The site to be covered on this S1 motif domain-containing protein from Lentzea poses a mixed chemical problem. Its strands expose aromatic and aliphatic side chains, while the surrounding loops carry several arginines, so a binder meets greasy surface and positive charge side by side. The starting design is a helical minibinder of 93 residues. Every structure and every change in binding below is computed, and none has been checked by experiment.

Target sequence: MPVWFRRQPRYGPGVDEDQQRWERFSAHLELGQRFTGTVVLVPRPGAIGVFVDLGLPFGGFVDVLRLPREVERWPQVGTVTTFEVVWFDDRQQIRLKPLDPAYCA

Starting binder: VDEEEREYREEGWDILEEIKEEFRKEYPDLDLLDERDEERFERALEEFIEEYVEFSRKKGPLGKSIMKQYAYIIYDYFVIKGYREERKKLRRQ

Modelled complex:
Amino acid sequence: MPVWFRRQPRYGPGVDEDQQRWERFSAHLELGQRFTGTVVLVPRPGAIGVFVDLGLPFGGFVDVLRLPREVERWPQVGTVTTFEVVWFDDRQQIRLKPLDPAYCA
Amino acid sequence: VDEEEREYREEGWDILEEIKEEFRKEYPDLDLLDERDEERFERALEEFIEEYVEFSRKKGPLGKSIMKQYAYIIYDYFVIKGYREERKKLRRQ
């Protein structure tokens, strides 16, 4: 695991409150947890990945390595499908993989 | 660019700077290690800013969460050599 995944608190008043909300939320988050979500941002099709609205104040991210090599098979903005949590951290990140075989690597 | 859009652009850059400083604490030589990718990195930051103006305006707290994650992904990409090599394979043609 890369060094920046070390658990370190952020500094500053506003950052502390957001981090506290995250810590309370993520205490109940589990690897393998499933969400129905909506793809809401695809910054560079074929690269980076896609961002997902999970119905939460925190979004999720599907890395390009968990998506089909063919960009034509990527879920588009507006696509609603199911995802599984594969990782999360203390930087408020939720990493996902799609469950529908149409959107899997 | 109107005054409201300019203010969102400045907010986006402030977020990028905050995350940059976090990465500098973990990787003191960050800027030196990525000189060959500097043009690509600058383009990625400009794309982030354009998305920040549109996306954060429309999505509130969710938008900020997603854009912070996007900013971390940009810095992860340019810090981790293996991650960049995997992206090169995926953009092959």

In the starting model, binder helix 3 lays I66, Y70 and I73 across target F51 and F61, while F55 of helix 2 covers target V40 and L41. Binder E47 pairs with target R44, and binder D76 with target R91 and R95. Mutations are always in the binder. Each mutant is built from the reference, meaning the best design so far, and compared with it.

In the V1M+E47F mutant, predicted recognition of the target is about equal to that of the starting design. Position 1 stays off the interface. F47 gives up the salt bridge to target R44 and only grazes target P43. The binder resettles, with D14 and E26 reaching target R7 and R91, which may offset the loss. Neither mutation is kept.

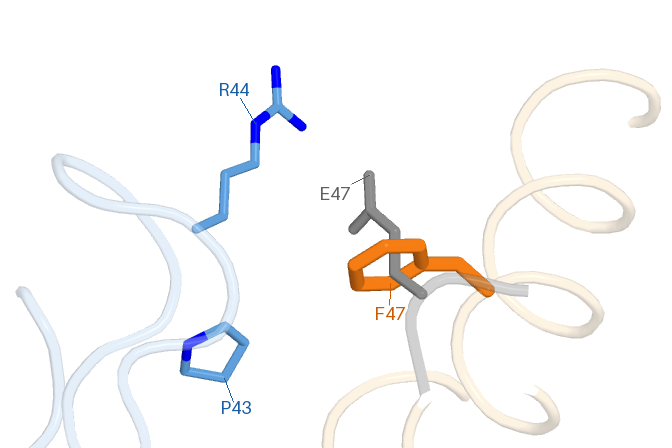
E47F beside target P43 and R44, with the old side chain in gray, the new one in orange and target residues in blue. Here and below, any dashes link polar atoms that lie close in one sampled model; the text follows the consensus of the predictions, so the two can differ.

Should F23A+D76I be adopted, the target is expected to be held more weakly. A23 loses a marginal contact with target R91, and I76 cannot replace the aspartate's salt bridges to target R91 and R95. The missing charge is a plausible cause, although the mutations are not separated.

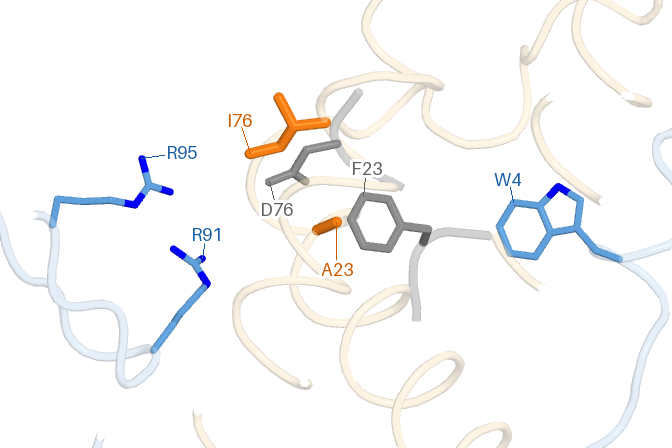
D76I and F23A with target W4, R91 and R95.

Introducing Y27V+Y70V lowers the binder's predicted affinity. Position 27 has no lasting contact in either form. Y70 spans target P43 and F51, whereas valine reaches only F51, suggesting that a short side chain covers too little of this hydrophobic patch.

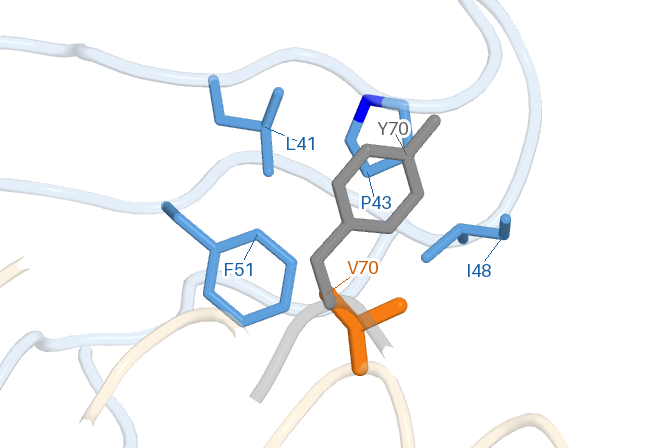
Y70V among target L41, P43, I48 and F51.

Our calculations indicate that R40D+K64R favors complex formation. Neither original residue engages the target steadily. Now D40 forms a salt bridge with target R44, and R64 with target D18, despite lying near target R21. As the binder moves, E26 takes over target R91 from D76, and Y70 extends to target L41. Better charge matching probably helps, though neither mutation can be credited alone. This mutant becomes the reference.

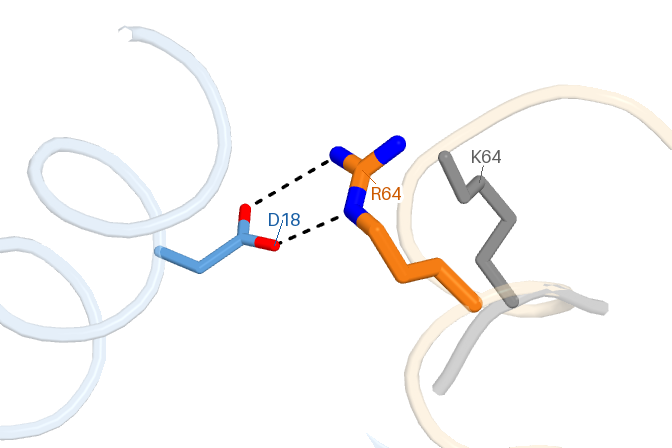
K64R beside target D18.

Carrying A44L+Y70N, the binder is predicted to attach less firmly. L44 gains packing against target R44 and I48, but N70 keeps only target F51, releasing L41 and P43. As with valine, a smaller residue at position 70 seems to leave the patch poorly covered.

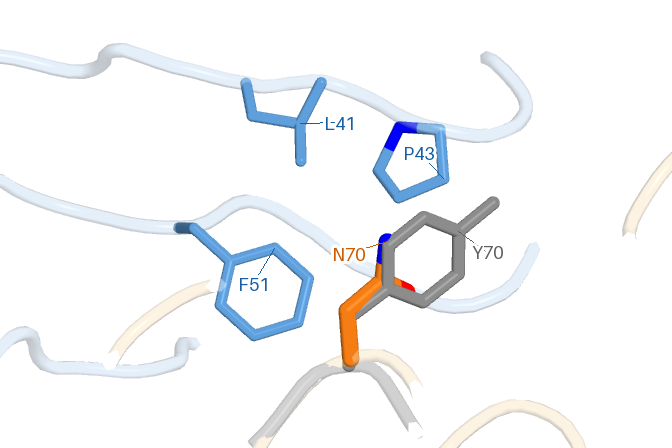
Y70N with target L41, P43 and F51.

The K25R+R91K mutant is computed to bind about as strongly as the reference, which stays in place. Position 25 makes no persistent contact. Binder R91 touches target V64, L65 and R69, and lysine abandons all of these; binder R87 and L90 also disengage. These helix 4 contacts therefore appear dispensable here.

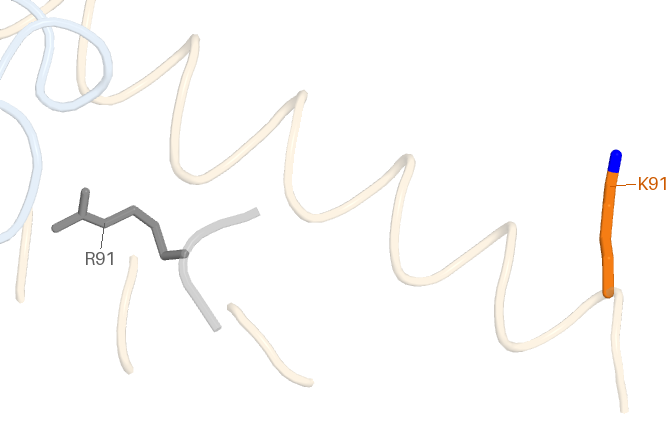
Binder R91K, with the old binder superimposed on the new pose.

In the L62F+F78W mutant, modelled recognition is poorer than in the reference. F62 retains target D53 and adds G59, while W78 turns a glancing contact with target R44 into packing. Binder Y72 loses target Q93, but the contacts offer no clear explanation for the decline.

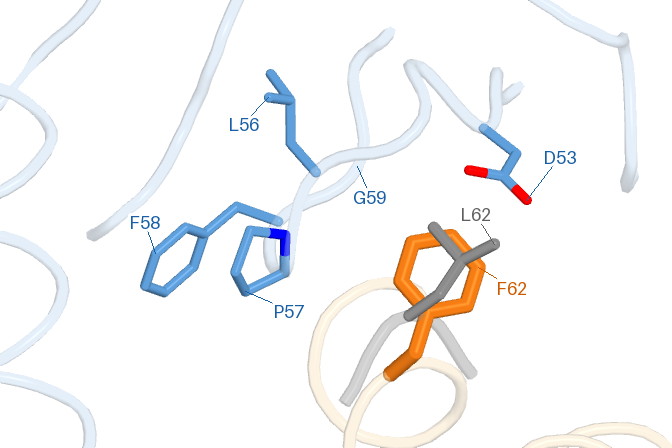
L62F near target D53, F58 and G59.

Should E47Y+I66Y be adopted, the target is predicted to be held far more weakly. Y47 trades the salt bridge with target R44 for contact with P43. Y66 rests against target G59 instead of F51, and neighboring binder residues L62, R64 and S65 lose target D53, D18 and F58, respectively. The bulky ring may dislodge this end of helix 3, compounding the lost charge pair.

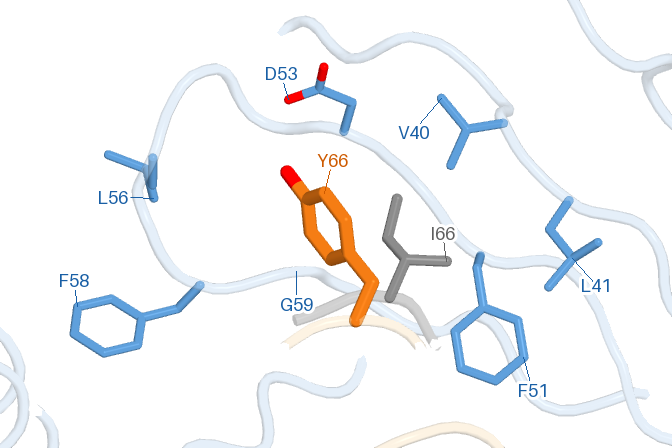
I66Y among target V40, F51, D53 and G59.

Introducing I66N+R87M reduces computed affinity. N66 brushes the target strands around F51 without the packing that isoleucine provides. M87 loses both the salt bridge to target D63 and contact with L65. Since those helix 4 contacts disappear harmlessly in K25R+R91K, suspicion falls on placing a polar amide against a hydrophobic surface.

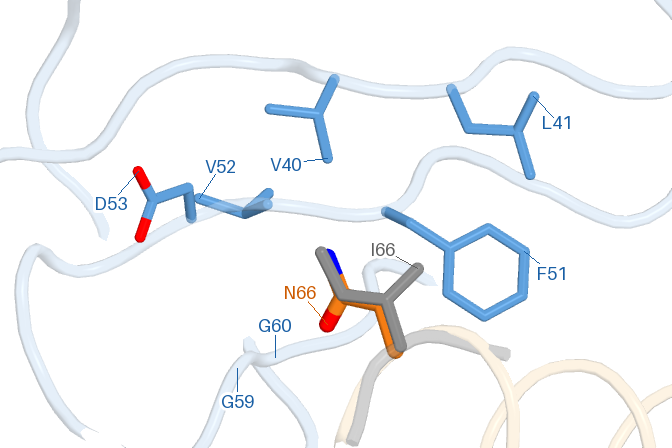
I66N with target V40, F51, V52, D53, G59 and G60.

The calculations indicate that F78W+Q93E is roughly neutral toward complex formation, and it is not retained. W78 lies against target R44 and I48, while binder position 93 loses its backbone hydrogen bond to target R69. Tolerance of W78 here points toward L62F as the liability in the earlier pairing.

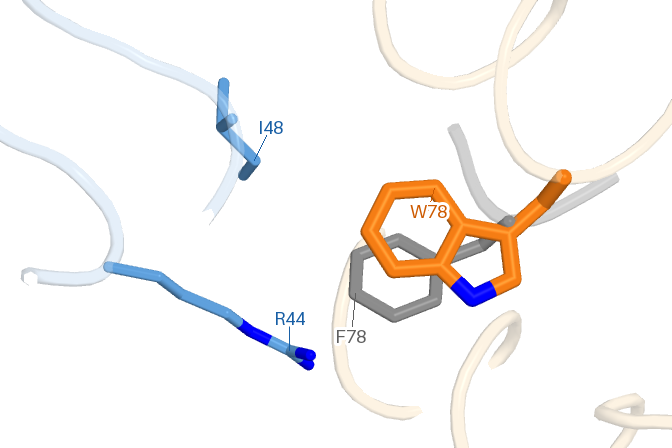
F78W beside target R44 and I48.

Carrying Y72N+Y77L, the binder is expected to attach with about equal firmness. N72 keeps target Q93 but lets go of target R91. L77 replaces a faint contact with target A47 by packing against I48. The loss and gain may cancel, and the reference is unchanged.

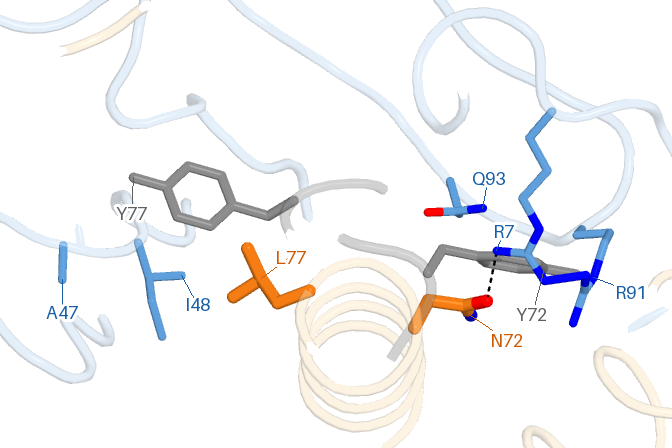
Y72N and Y77L near target A47, I48, R91 and Q93.

The L62I+L90I mutant probably binds about as strongly, according to the model, and is set aside. I62 retains target D53 and adds F58, while I90 stays on target L65. Exchanging leucine for its isomer preserves size and hydrophobicity, which seems sufficient at both positions.

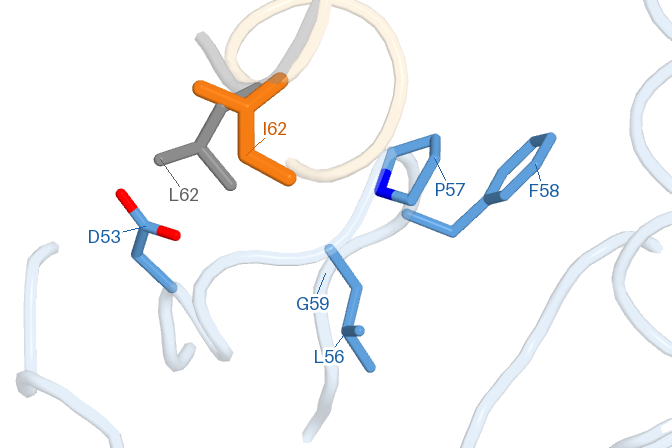
L62I alongside target D53 and F58.

In the A44Y+E51I mutant, predicted recognition is comparable to that of the reference, which stands. Where alanine scarcely reaches target R44, Y44 packs and hydrogen bonds, although binder D40 loses its salt bridge to that arginine. I51 keeps target L41 and adds P43. One polar partner for target R44 may simply substitute for another.

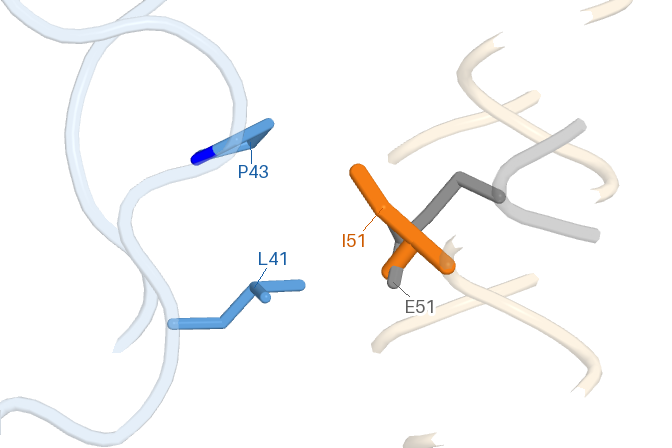
E51I beside target L41 and P43.

Should A44K+L90S be adopted, the modelled hold on the target becomes far weaker. K44 brings positive charge close to target R44, whose salt bridge with binder D40 disappears. S90 leaves target L65. Earlier mutants tolerate each of these lost contacts, so repulsion at position 44 is the likelier cause, though it is not isolated.

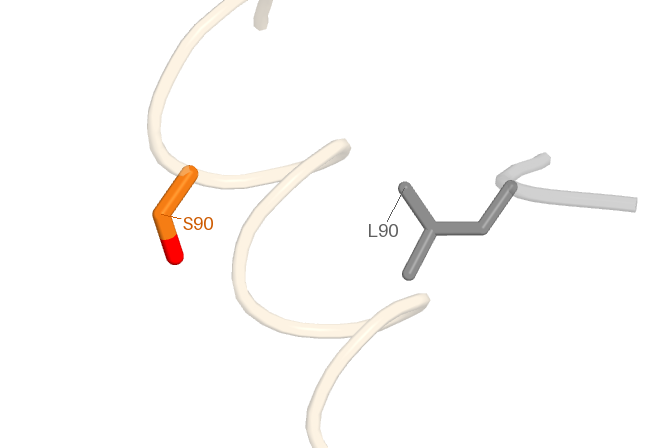
L90S, with the old binder superimposed on the new pose.

Introducing L62F+Y70W lowers predicted affinity. F62 still meets target D53, and W70 covers target L41, P43 and F51 just as tyrosine does, so the contacts leave the result unexplained. Both mutants containing L62F fare worse, which casts doubt on that ring and leaves the effect of W70 unresolved.

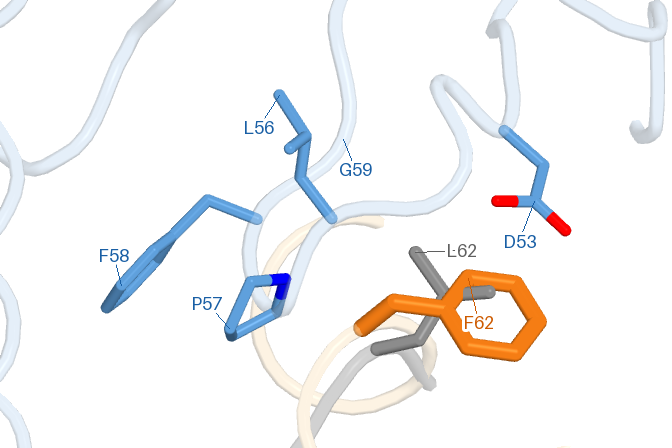
L62F with target D53, L56, P57, F58 and G59.

Our calculations indicate that V1M+I73V favors the complex, and this mutant becomes the reference. M1 remains away from the target, and V73 sits against target F61 as isoleucine does. Trimming a methylene group may let helix 3 fit the ring more comfortably, but the contacts show no such difference, and a contribution from M1 cannot be excluded.

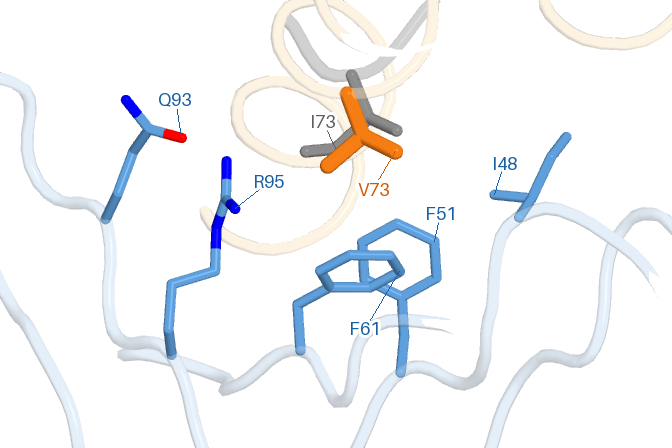
I73V among target I48, F51, F61, Q93 and R95.

Carrying W13D+E47F, the binder is predicted to attach far less firmly. Position 13 has no stable target contact before or after. F47 loses the salt bridge to target R44 and finds no replacement. That loss probably matters, although removing tryptophan could also disturb the binder's own fold.

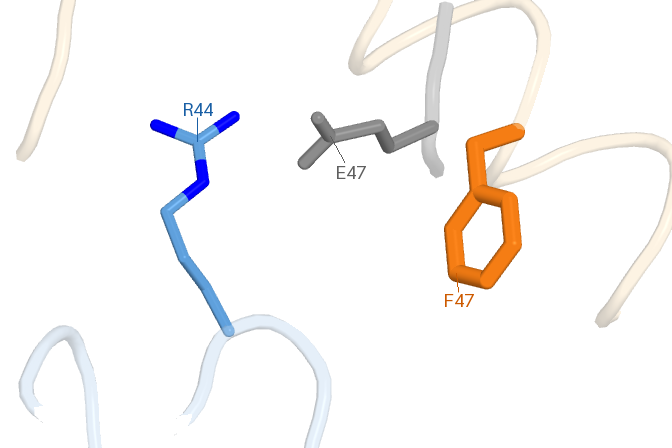
E47F beside target R44.

The R9M+E47F mutant is expected to bind less strongly. Position 9 stays clear of the target, and F47 exchanges the salt bridge with target R44 for packing against P43. Unlike V1M+E47F in the starting design, this mutant gains no salt bridges elsewhere, which may explain why losing E47 now appears costly.

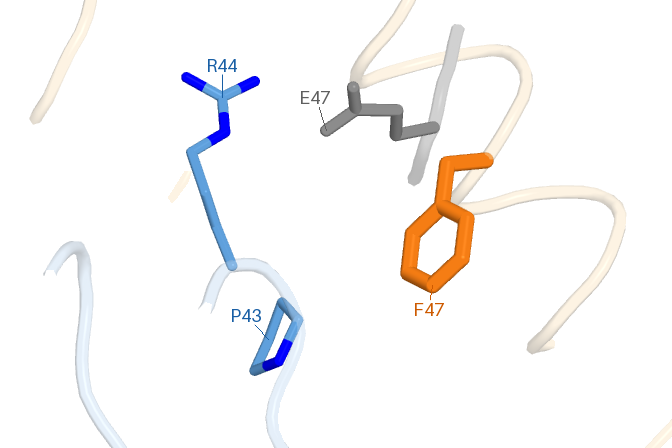
E47F with target P43 and R44.

In the E18D+Q69T mutant, computed recognition is about level with the reference, and neither mutation is kept. Binder position 18 moves from skimming target W4 and F5 to skimming R6. T69 lacks glutamine's hydrogen bonds to the backbone of target G59 and I94, but retains target Q93 and adds F51 and F61. Nonpolar packing may compensate for the lost bonds.

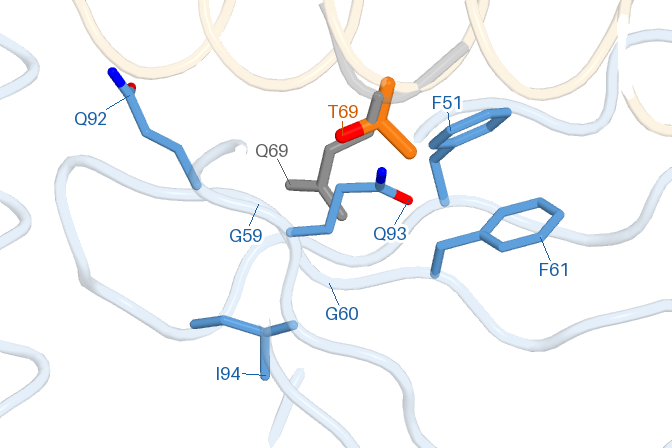
Q69T near target F51, G59, F61, Q93 and I94.

The best design overall carries V1M+R40D+K64R+I73V and is predicted to bind better than the start, with a confidently modelled interface.

Final binder: MDEEEREYREEGWDILEEIKEEFRKEYPDLDLLDERDEEDFERALEEFIEEYVEFSRKKGPLGRSIMKQYAYVIYDYFVIKGYREERKKLRRQ

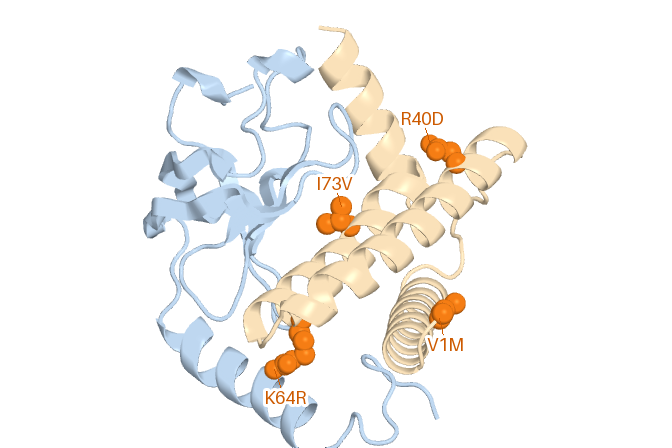
The final complex, with the target in pale blue, the binder in pale orange and side chains that differ from the start as orange spheres.

For this target, the predictions favor a closely fitted hydrophobic center on binder helix 3: isoleucine at 66 against target F51, tyrosine at 70 across target L41, P43 and F51, and valine at 73 against target F61. Binder position 62 accepts leucine or isoleucine. Around that center they favor complementary charges, with binder D40 and E47 facing target R44, binder D76 facing target R95, and binder R64 facing target D18. Binder positions 51, 69, 72 and 77 and the helix 4 contacts appear more forgiving.

Because the mutations come in pairs, these assignments remain inferences. The predictions argue against a small residue at binder position 70, a bulky or polar one at 66, phenylalanine at 62, and positive charge at 44. They also discourage replacing the acids at 47 and 76 with hydrophobic side chains, which cannot balance the charge of the target's arginines.